# Side-chain edits in a minibinder against the ribonuclease P protein component

The target is the ribonuclease P protein component from Pseudomonadota.

Target sequence: MPFQSAQRLRHKSEFDRVYREARRCGDAYFAIASCNTGRAFPRLGLSIAGRIVGNAVRRNRIKRLIRESFRQHQHELPPVDIVVNARSGARTADNAAIVRSLEKHWRTVIKQCASS

Starting binder sequence: MSAKEEILELLKEPIDEDNYFSMMMFLYEAENEMSNKDLLEITKEVAPENYDVVKEIVDFYKEIKRREEERNQ

Backbone model:
């Protein structure tokens, strides 16, 4: 299923709400914040700084990997707003490590929603 | 790179949509390495154009921490 524009967090107020109410998880590659919504589908917001991950090329690559992983798992995810921040460990990580980390975090988000 | 070092890297450019929430997240991780006061003083010295945004982030961070402490009582 394609990644739809309605599944993106775009406005500062949407990001602020996620951080205010968030459950958090992460590792050396990513920091994840998520919160429940009244919607029927998950949404994704990205905050990836080029200075943290190395440069603009690496930033765009990491954003693409996150979006693809989200798209592949969107039907398993609860209706939460999710913000993904890249950490400096992602700077030198290969694609497999990044994808494995994201998949672990999606499972954590699912568990966090179920236990509330 | 430590969360403090990540914050200092972000200050080298104007804080915008791409790094605003990265800064917020790194504050949580750097809590024991750098005080909010030190962050504001460093920002004023090395990146004064970011001061108002960093102040806003710090104030929002304090509000979130206060709410978390109240929930855990």
């Amino acid at each position: 299923m394609p990644f739809q524009s309605a599944q993106r967090l775009r406005h500062k107020s949407e990001f602020d709400r996620v951080y205010r109410e968030a459950r958090r998880c992460g590792d050396a590659y990513f920091a994840i914040a998520s919160c429940n919504t009244g919607r029927a589908f998950p949404r994704l917001g990205l905050s990836i700084a080029g200075r943290i991950v190395g440069n603009a090329v690496r930033r765009n690559r990491i954003k693409r990997l996150i979006r693809e992983s989200f798209r592949q798992h969107q039907h398993e995810l609860p209706p939460v707003d999710i913000v993904v921040n890249a950490r400096s460990g992602a700077r030198t990580a290969d694609n497999a490590a990044i994808v494995r980390s994201l998949e672990k975090h999606w499972r954590t988000v699912i568990k966090q929603c179920a236990s509330s | 790179m430590s969360a403090k070092e990540e914050i200092l890297e972000l200050l080298k450019e104007p804080i915008d949509e791409d790094n605003y929430f990265s800064m917020m997240m790194f504050l949580y991780e750097a809590e024991n390495e750098m005080s909010n006061k030190d962050l504001l003083e460093i920002t004023k010295e090395v990146a004064p154009e970011n001061y108002d945004v960093v102040k806003e982030i710090v104030d929002f961070y304090k509000e979130i921490k206060r709410r978390e402490e109240e929930r855990n009582q």

All structures and outcomes here are computed predictions, with nothing measured in the laboratory.

## Round 1: Glu6Phe and Phe60Trp

In binder helix 1, Glu6 lies against target Ile52, forms a salt bridge with Arg87 and hydrogen-bonds to Ser88. Binder Phe60, in helix 4, rests on target Asp16 and Arg20. The complex bearing Glu6Phe and Phe60Trp is likely looser than with the parent sequence (the best design so far), so both edits are dropped. The variant cannot be placed reliably on the target. Losing the polar bonds of Glu6 is a plausible cause, but neither edit is isolated.

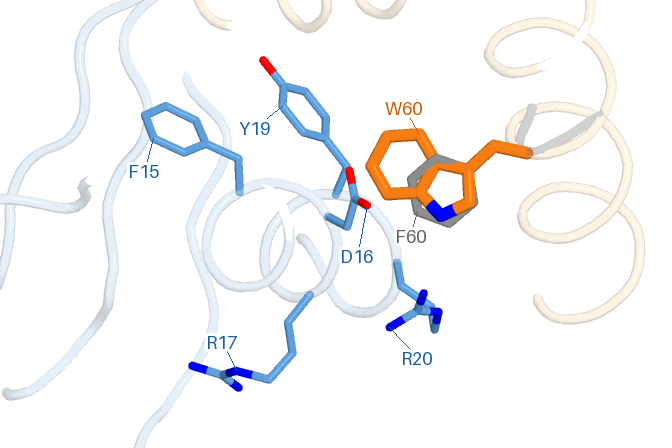
Phe60Trp, with the variant laid onto the parent's pose, showing the old side chain in gray, the new one in orange and target residues including Asp16, Tyr19 and Arg20 in blue. Throughout, dashed lines are the polar contacts of just the one model drawn; the description keeps to bonds found in a majority of the models.

## Round 2: Glu68Asp

Binder Glu68, in helix 4, forms a salt bridge with target Arg24. The binder bearing Glu68Asp is predicted to hold the target about as well as the parent sequence, which stays in place. The shorter aspartate makes no stable target contact, suggesting that this salt bridge contributes little.

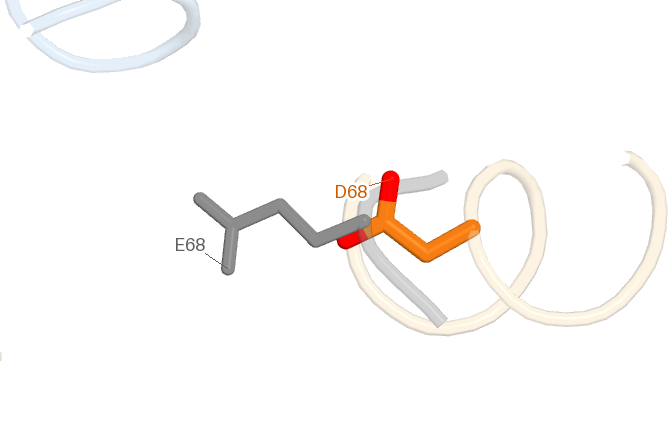
Glu68Asp, with the parent binder laid onto the new pose and no target residue near enough to draw.

## Round 3: Phe26Leu

Binder Phe26, in helix 2, sits against target Ile52 and Arg87. For predicted binding, Phe26Leu is beneficial, and it is carried forward. Leu26 touches only Arg87, while binder Glu6 settles against that arginine and binder Met25 reaches target Ile32. A smaller hydrophobic side chain may let its neighbors seat more closely.

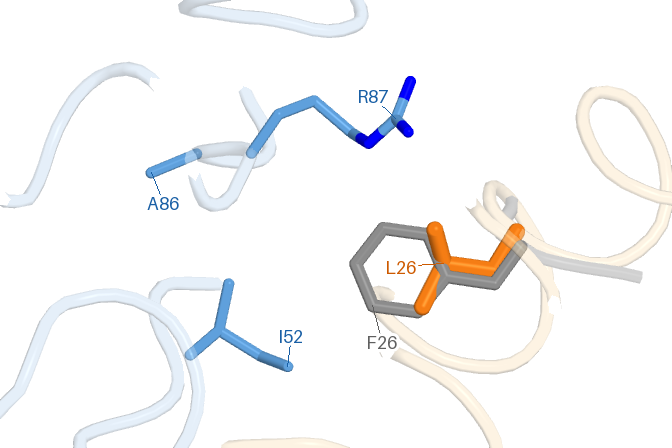
Phe26Leu beside target Ile52, Ala86 and Arg87.

## Round 4: Phe21Val

Binder Phe21, in helix 2, contacts target Lys12, Phe15 and Tyr19. Following Phe21Val, the binder is expected to bind more weakly, and the edit is dropped. Valine touches target Phe15 and Ser47 but no longer reaches Lys12 or Tyr19, and binder Ser22 loses its hydrogen bond to the Ser47 backbone. The short, branched side chain probably cannot cover this aromatic patch.

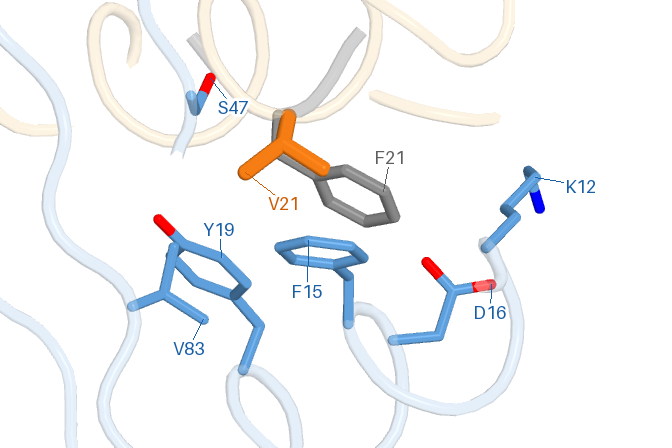
Phe21Val among target Lys12, Phe15, Tyr19 and Ser47.

## Round 5: Phe21Tyr

Phe21Tyr adds a hydroxyl to the same binder ring that meets target Lys12, Phe15 and Tyr19. The computed effect on affinity is beneficial, and the edit joins the parent sequence. Tyr21 stays against Phe15 and Tyr19 and hydrogen-bonds to target Asp16 and the Lys12 backbone. Tyrosine appears to suit an aromatic patch with a polar rim, its ring covering the patch while its hydroxyl finds partners at the edge.

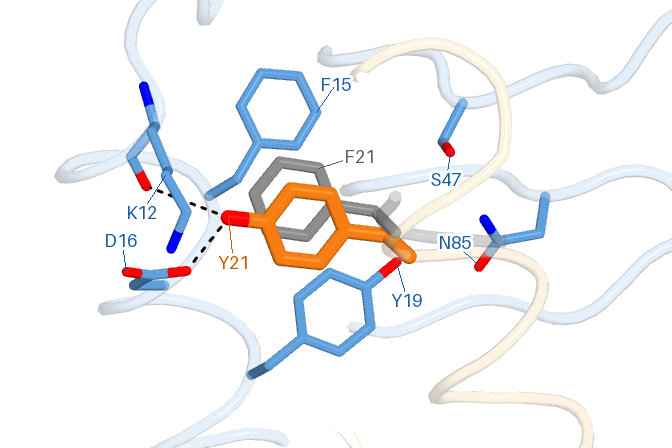
Phe21Tyr among target Lys12, Phe15, Asp16 and Tyr19.

## Round 6: Met24Leu

Binder Met24, in helix 2, leans on target Tyr19. The Met24Leu variant is predicted to bind better and becomes the parent sequence. Leu24 touches the same tyrosine, and a salt bridge from binder Arg67 to target Glu21 disappears, so the contacts do not explain the gain. Leucine is less flexible than methionine and may give up less freedom on binding.

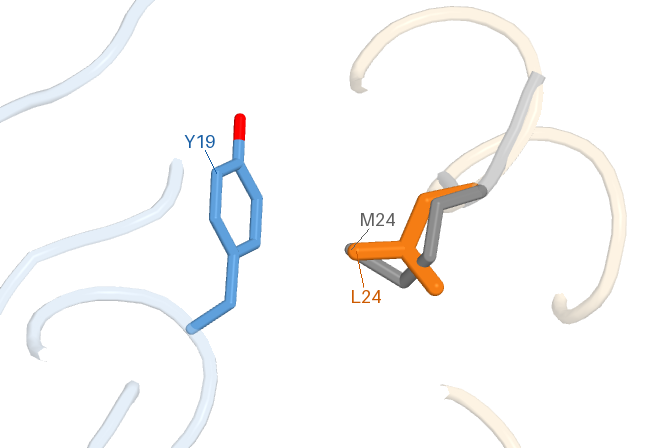
Met24Leu next to target Tyr19.

## Round 7: Met1Gln

Met1, at the binder's N-terminus, touches target Ser88 and hydrogen-bonds to it through the binder backbone. The complex bearing Met1Gln is likely about as tight as with the parent sequence, and the edit is not kept. Gln1 makes the same contacts, as might be expected where the hydrogen bond needs no particular side chain.

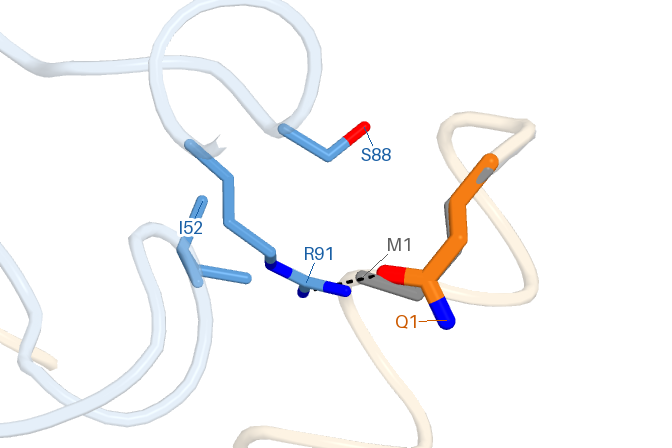
Met1Gln near target Ile52, Ser88 and Arg91.

## Round 8: Asn19Ser and Tyr28Phe

In binder helix 2, Asn19 grazes target Ser47 and Ala49, while binder Tyr28 lies against target Arg24. The binder bearing Asn19Ser and Tyr28Phe is predicted to hold the target better than the parent sequence, and both edits are carried forward.

Ser19 only brushes Ala49, and Phe28 stays on Arg24. Binder Asp18 gains contact with target Ser47 and Ile48, although binder Glu29 and Glu56 lose salt bridges. The smaller serine may let Asp18 approach, and the hydroxyl at position 28 seems unnecessary, but the credit cannot be assigned to either edit.

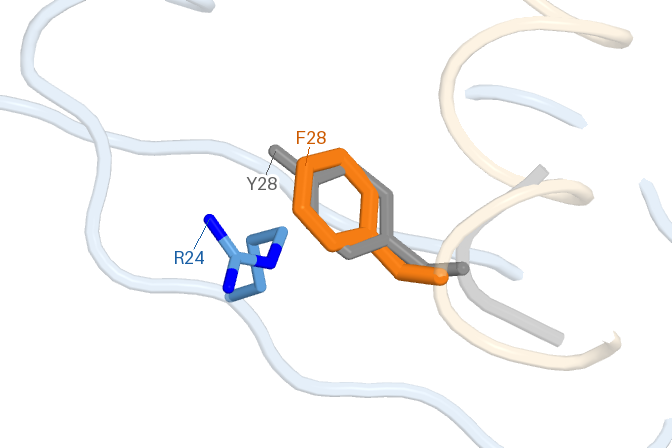
Tyr28Phe next to target Arg24.

## Round 9: Asp18Glu and Leu24Tyr

Binder Asp18, early in helix 2, fits against target Ser47, Ile48 and Ala49 and pairs with Arg59. Binder Leu24 touches target Tyr19. For predicted binding, Asp18Glu with Leu24Tyr is very harmful, and both are dropped.

Glu18 keeps the salt bridge but leaves Ala49. Tyr24 stays on Tyr19 and hydrogen-bonds to its backbone, while binder Ile64 loses that tyrosine and binder Glu63 loses its salt bridge to target Arg20. Either larger side chain could be crowding a close fit.

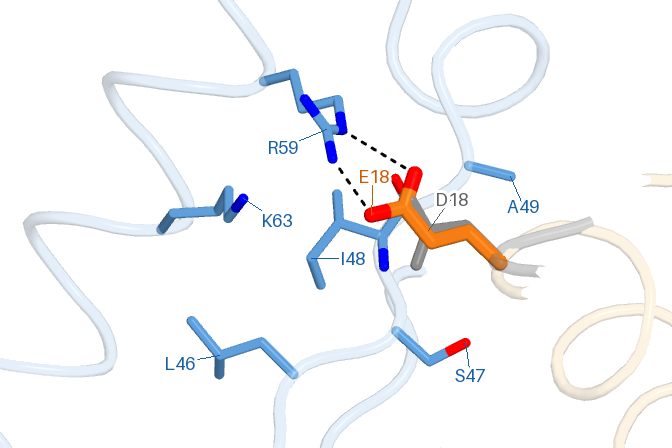
Asp18Glu beside target Ser47, Ile48, Ala49 and Arg59.

## Round 10: Leu10Ala

Binder Leu10, in helix 1, makes a hydrophobic contact with target Ile52. Following Leu10Ala, modelled binding is weaker, so leucine stays. Ala10 merely grazes target Arg51. Binder Glu6 also loses Ile52, and binder Met1 lets go of target Ser88. The bulk of leucine probably helps seat this whole end of the binder.

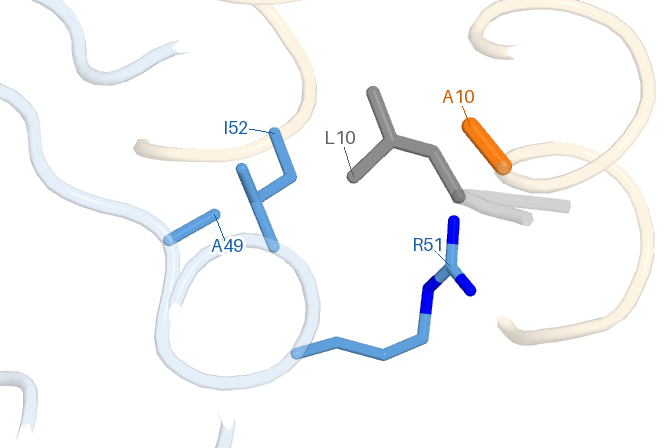
Leu10Ala near target Ala49, Arg51 and Ile52.

## Round 11: Glu13Asp and Glu17Asn

Glu13, in a binder loop, forms a salt bridge with target Arg51. Binder Glu17, in helix 2, lightly touches target Lys12 and Ser47. Little effect on affinity is expected from Glu13Asp with Glu17Asn, and neither is kept. Asp13 preserves the salt bridge and Asn17 remains at the margin, which suggests that Arg51 can pair with an acid of either length.

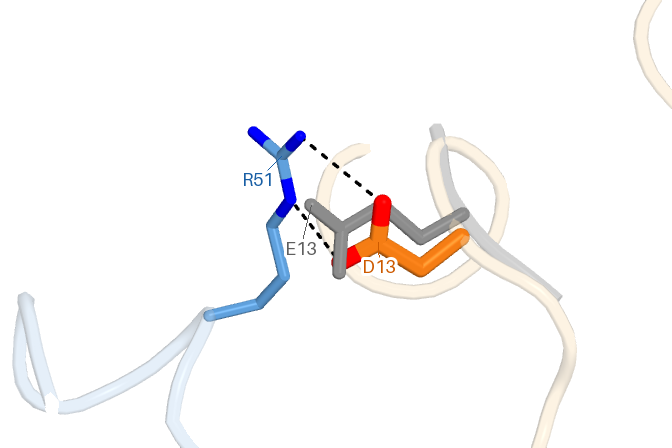
Glu13Asp next to target Arg51.

## Round 12: Tyr21Met

Binder Tyr21 rests on target Phe15, Tyr19 and Ser47 and hydrogen-bonds to Asp16 and the Lys12 backbone. The Tyr21Met variant is predicted to bind worse and is set aside. Methionine still reaches Phe15, Tyr19 and Ser47 but forms neither hydrogen bond. Hydrophobic contact alone apparently cannot replace a ring with a polar tip.

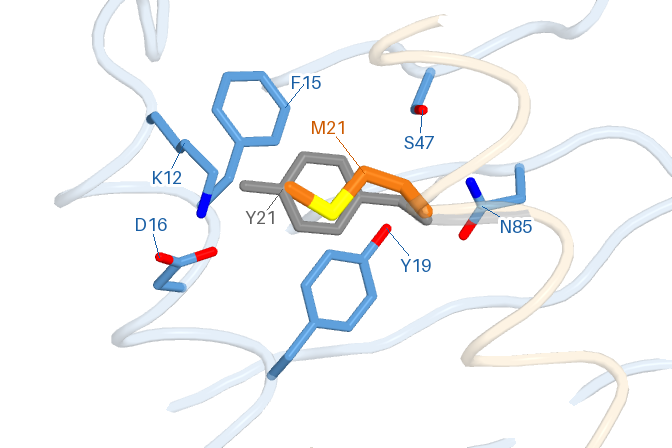
Tyr21Met among target Lys12, Phe15, Asp16, Tyr19 and Ser47.

## Round 13: Glu17Lys

Glu17Lys reverses the charge of a binder residue that only skims target Lys12 and Ser47. The resulting complex is likely no tighter or looser than with the parent sequence, which is retained. Lys17 makes faint contact with target Phe15, Leu46 and Ser47. The position is probably too peripheral for its charge to matter.

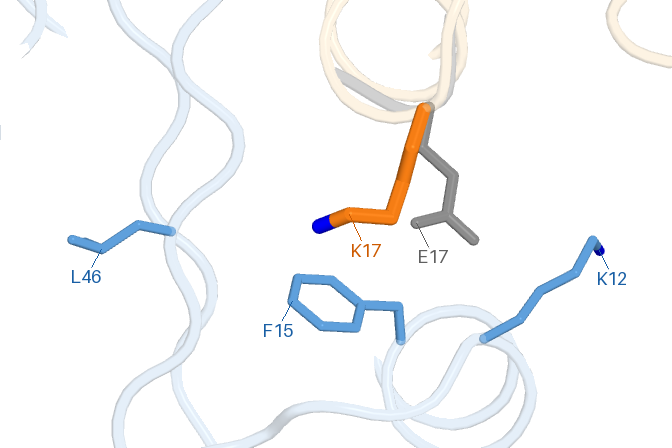
Glu17Lys near target Lys12, Phe15 and Leu46.

## Round 14: Glu17Phe

Glu17Phe puts an aromatic ring in place of the same binder glutamate, at the fringe of target Lys12 and Ser47. This binder is predicted to hold the target about as well as the parent sequence, and the edit is not adopted. Phe17 lies against target His11, Lys12 and Phe15, while binder Tyr21 loses target Ser47 and binder Ile64 loses target Arg20. The gains and losses may cancel, or contact at this edge may be worth little.

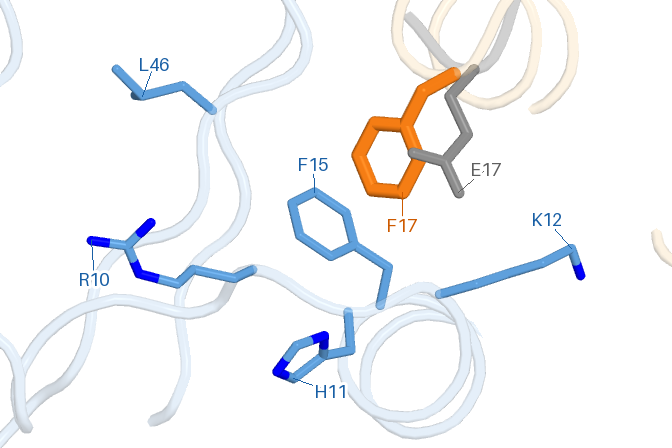
Glu17Phe beside target His11, Lys12 and Phe15.

## Round 15: Phe28Val

Binder Phe28, in helix 2, lies against target Arg24. For predicted binding, Phe28Val is harmful, so phenylalanine stays. Val28 still touches Arg24, but binder Phe60 loses target Tyr19 and binder Ile64 loses target Arg20. A ring probably serves better because it offers arginine a broad face and a possible cation–π interaction. Valine is also less favorable in helices.

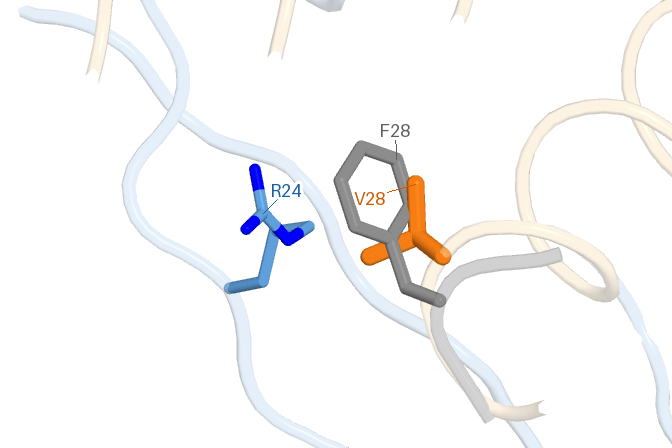
Phe28Val next to target Arg24.

## Round 16: Phe60Gln and Ile64Val

In binder helix 4, Phe60 and Ile64 both cover target Tyr19 and Arg20, and Phe60 also meets target Asp16. Following Phe60Gln and Ile64Val, the binder is expected to bind more weakly, and both edits are dropped. Gln60 only grazes Asp16, Val64 retains just Arg20, and binder Glu63 loses its salt bridge to that arginine. Reduced hydrophobic cover over Tyr19 is a likely cause, though each edit's share is unknown.

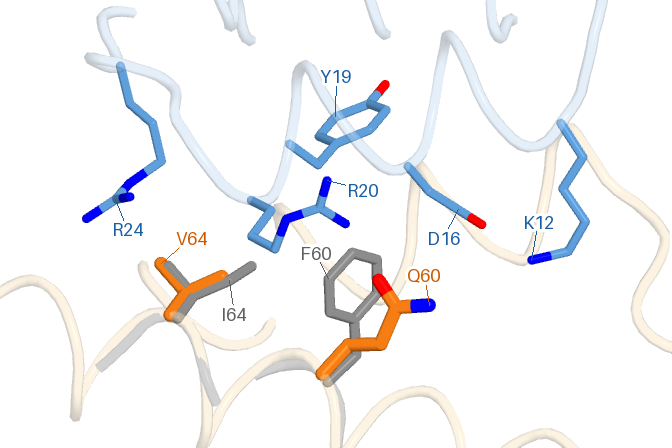
Phe60Gln and Ile64Val near target Asp16, Tyr19 and Arg20.

## Round 17: Glu17Asp

Glu17Asp shortens the binder acid that brushes target Lys12 and Ser47. The computed effect on affinity is negligible, and the parent sequence stands. Asp17 makes marginal contact with Ser47, and binder Tyr21 gains a hydrogen bond to target Lys12. As with the other replacements, position 17 seems to contribute little.

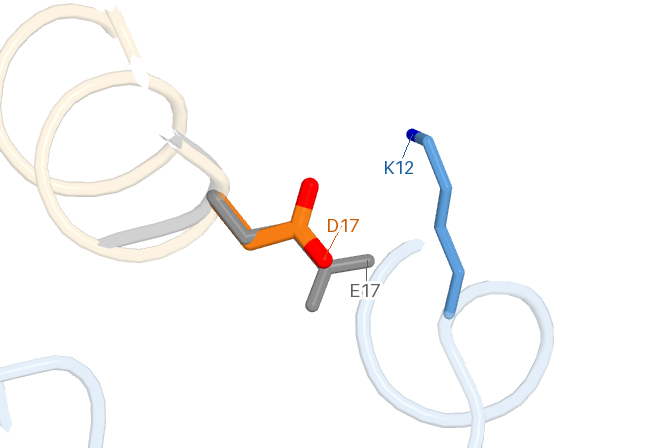
Glu17Asp near target Lys12.

## Round 18: Met25Phe

Binder Met25, in helix 2, sits among target Tyr19, Arg24, Ala31 and Ala33. The Met25Phe variant is predicted to bind worse, so methionine stays. Phe25 loses Ala33 while keeping the other partners, and binder Tyr21 loses target Ser47. A flexible chain can probably follow this surface over the small alanines more closely than a rigid ring can.

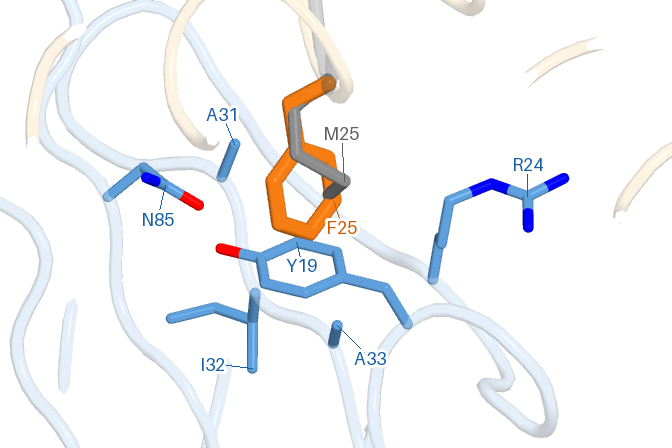
Met25Phe among target Tyr19, Arg24, Ala31 and Ala33.

## Round 19: Tyr21Trp and Glu68Gln

Binder Tyr21 covers target Phe15, Tyr19 and Ser47 and hydrogen-bonds to Asp16 and the Lys12 backbone. Binder Glu68 pairs with target Arg24. The complex bearing Tyr21Trp and Glu68Gln is likely looser than with the parent sequence, and neither edit is kept.

Trp21 touches the same residues without the hydrogen bonds, Gln68 loses the salt bridge, and other helix 4 contacts with target Tyr19 and Arg20 fall away. Because losing that salt bridge is tolerated in round 2, the bulky tryptophan is the likelier cause, although no variant tests it alone.

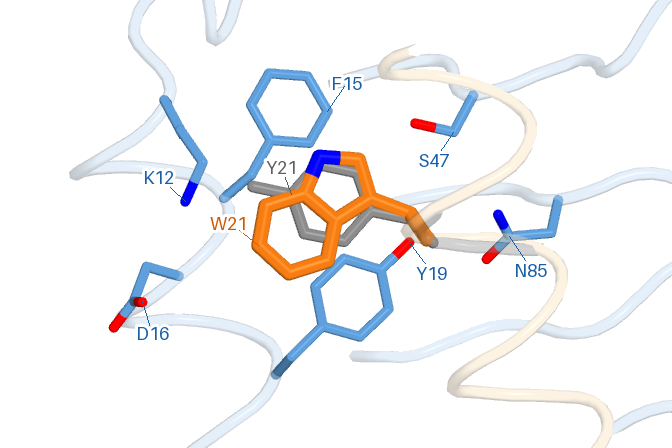
Tyr21Trp among target Lys12, Phe15, Asp16, Tyr19 and Ser47.

## The best design and what the target favors

The best design overall is the round 8 variant, which carries Asn19Ser, Phe21Tyr, Met24Leu, Phe26Leu and Tyr28Phe. It is predicted to bind far better than the starting design, and its interface is modelled with confidence.

Final binder sequence: MSAKEEILELLKEPIDEDSYYSMLMLLFEAENEMSNKDLLEITKEVAPENYDVVKEIVDFYKEIKRREEERNQ

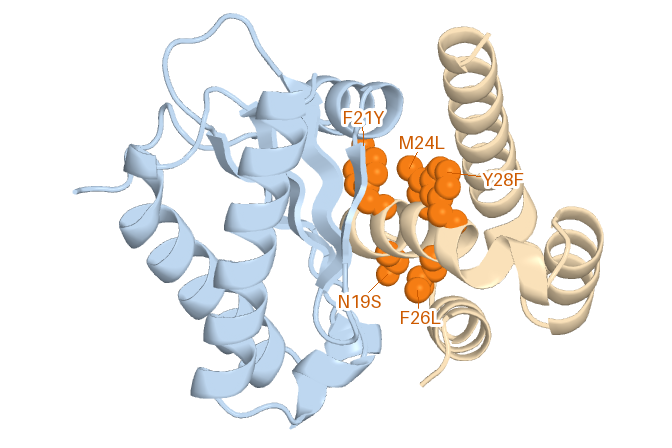
The whole final complex, with the target in pale blue, the binder in pale orange and the side chains that differ from the start as orange spheres.

The predictions favor an interface centered on binder helix 2, with closely fitted side chains around target Phe15, Tyr19 and Arg24. Among the residues tried, binder position 21 does best with tyrosine, which combines aromatic contact with hydrogen bonds. Leucine is preferred at 24 and 26, flexible methionine at 25 and an aromatic ring at 28.

On the flanks, the predictions favor binder Leu10 against target Ile52. Paired edits give less certain support for hydrophobic binder residues at 60 and 64 over target Tyr19 and Arg20, and for binder Glu6 and Asp18 opposite target Arg87 and Arg59, respectively. Binder positions 1, 13 and 17 tolerate the replacements tried, and 68 tolerates aspartate.

The changes to avoid, by these predictions, are shrinking the binder side chains at 10, 21 or 28, giving up the hydrogen bonds of Tyr21, and placing a rigid ring at 25. Enlarging positions 18 and 24 together is especially costly. Fit at the center appears to matter more to this target than extra contacts at the rim.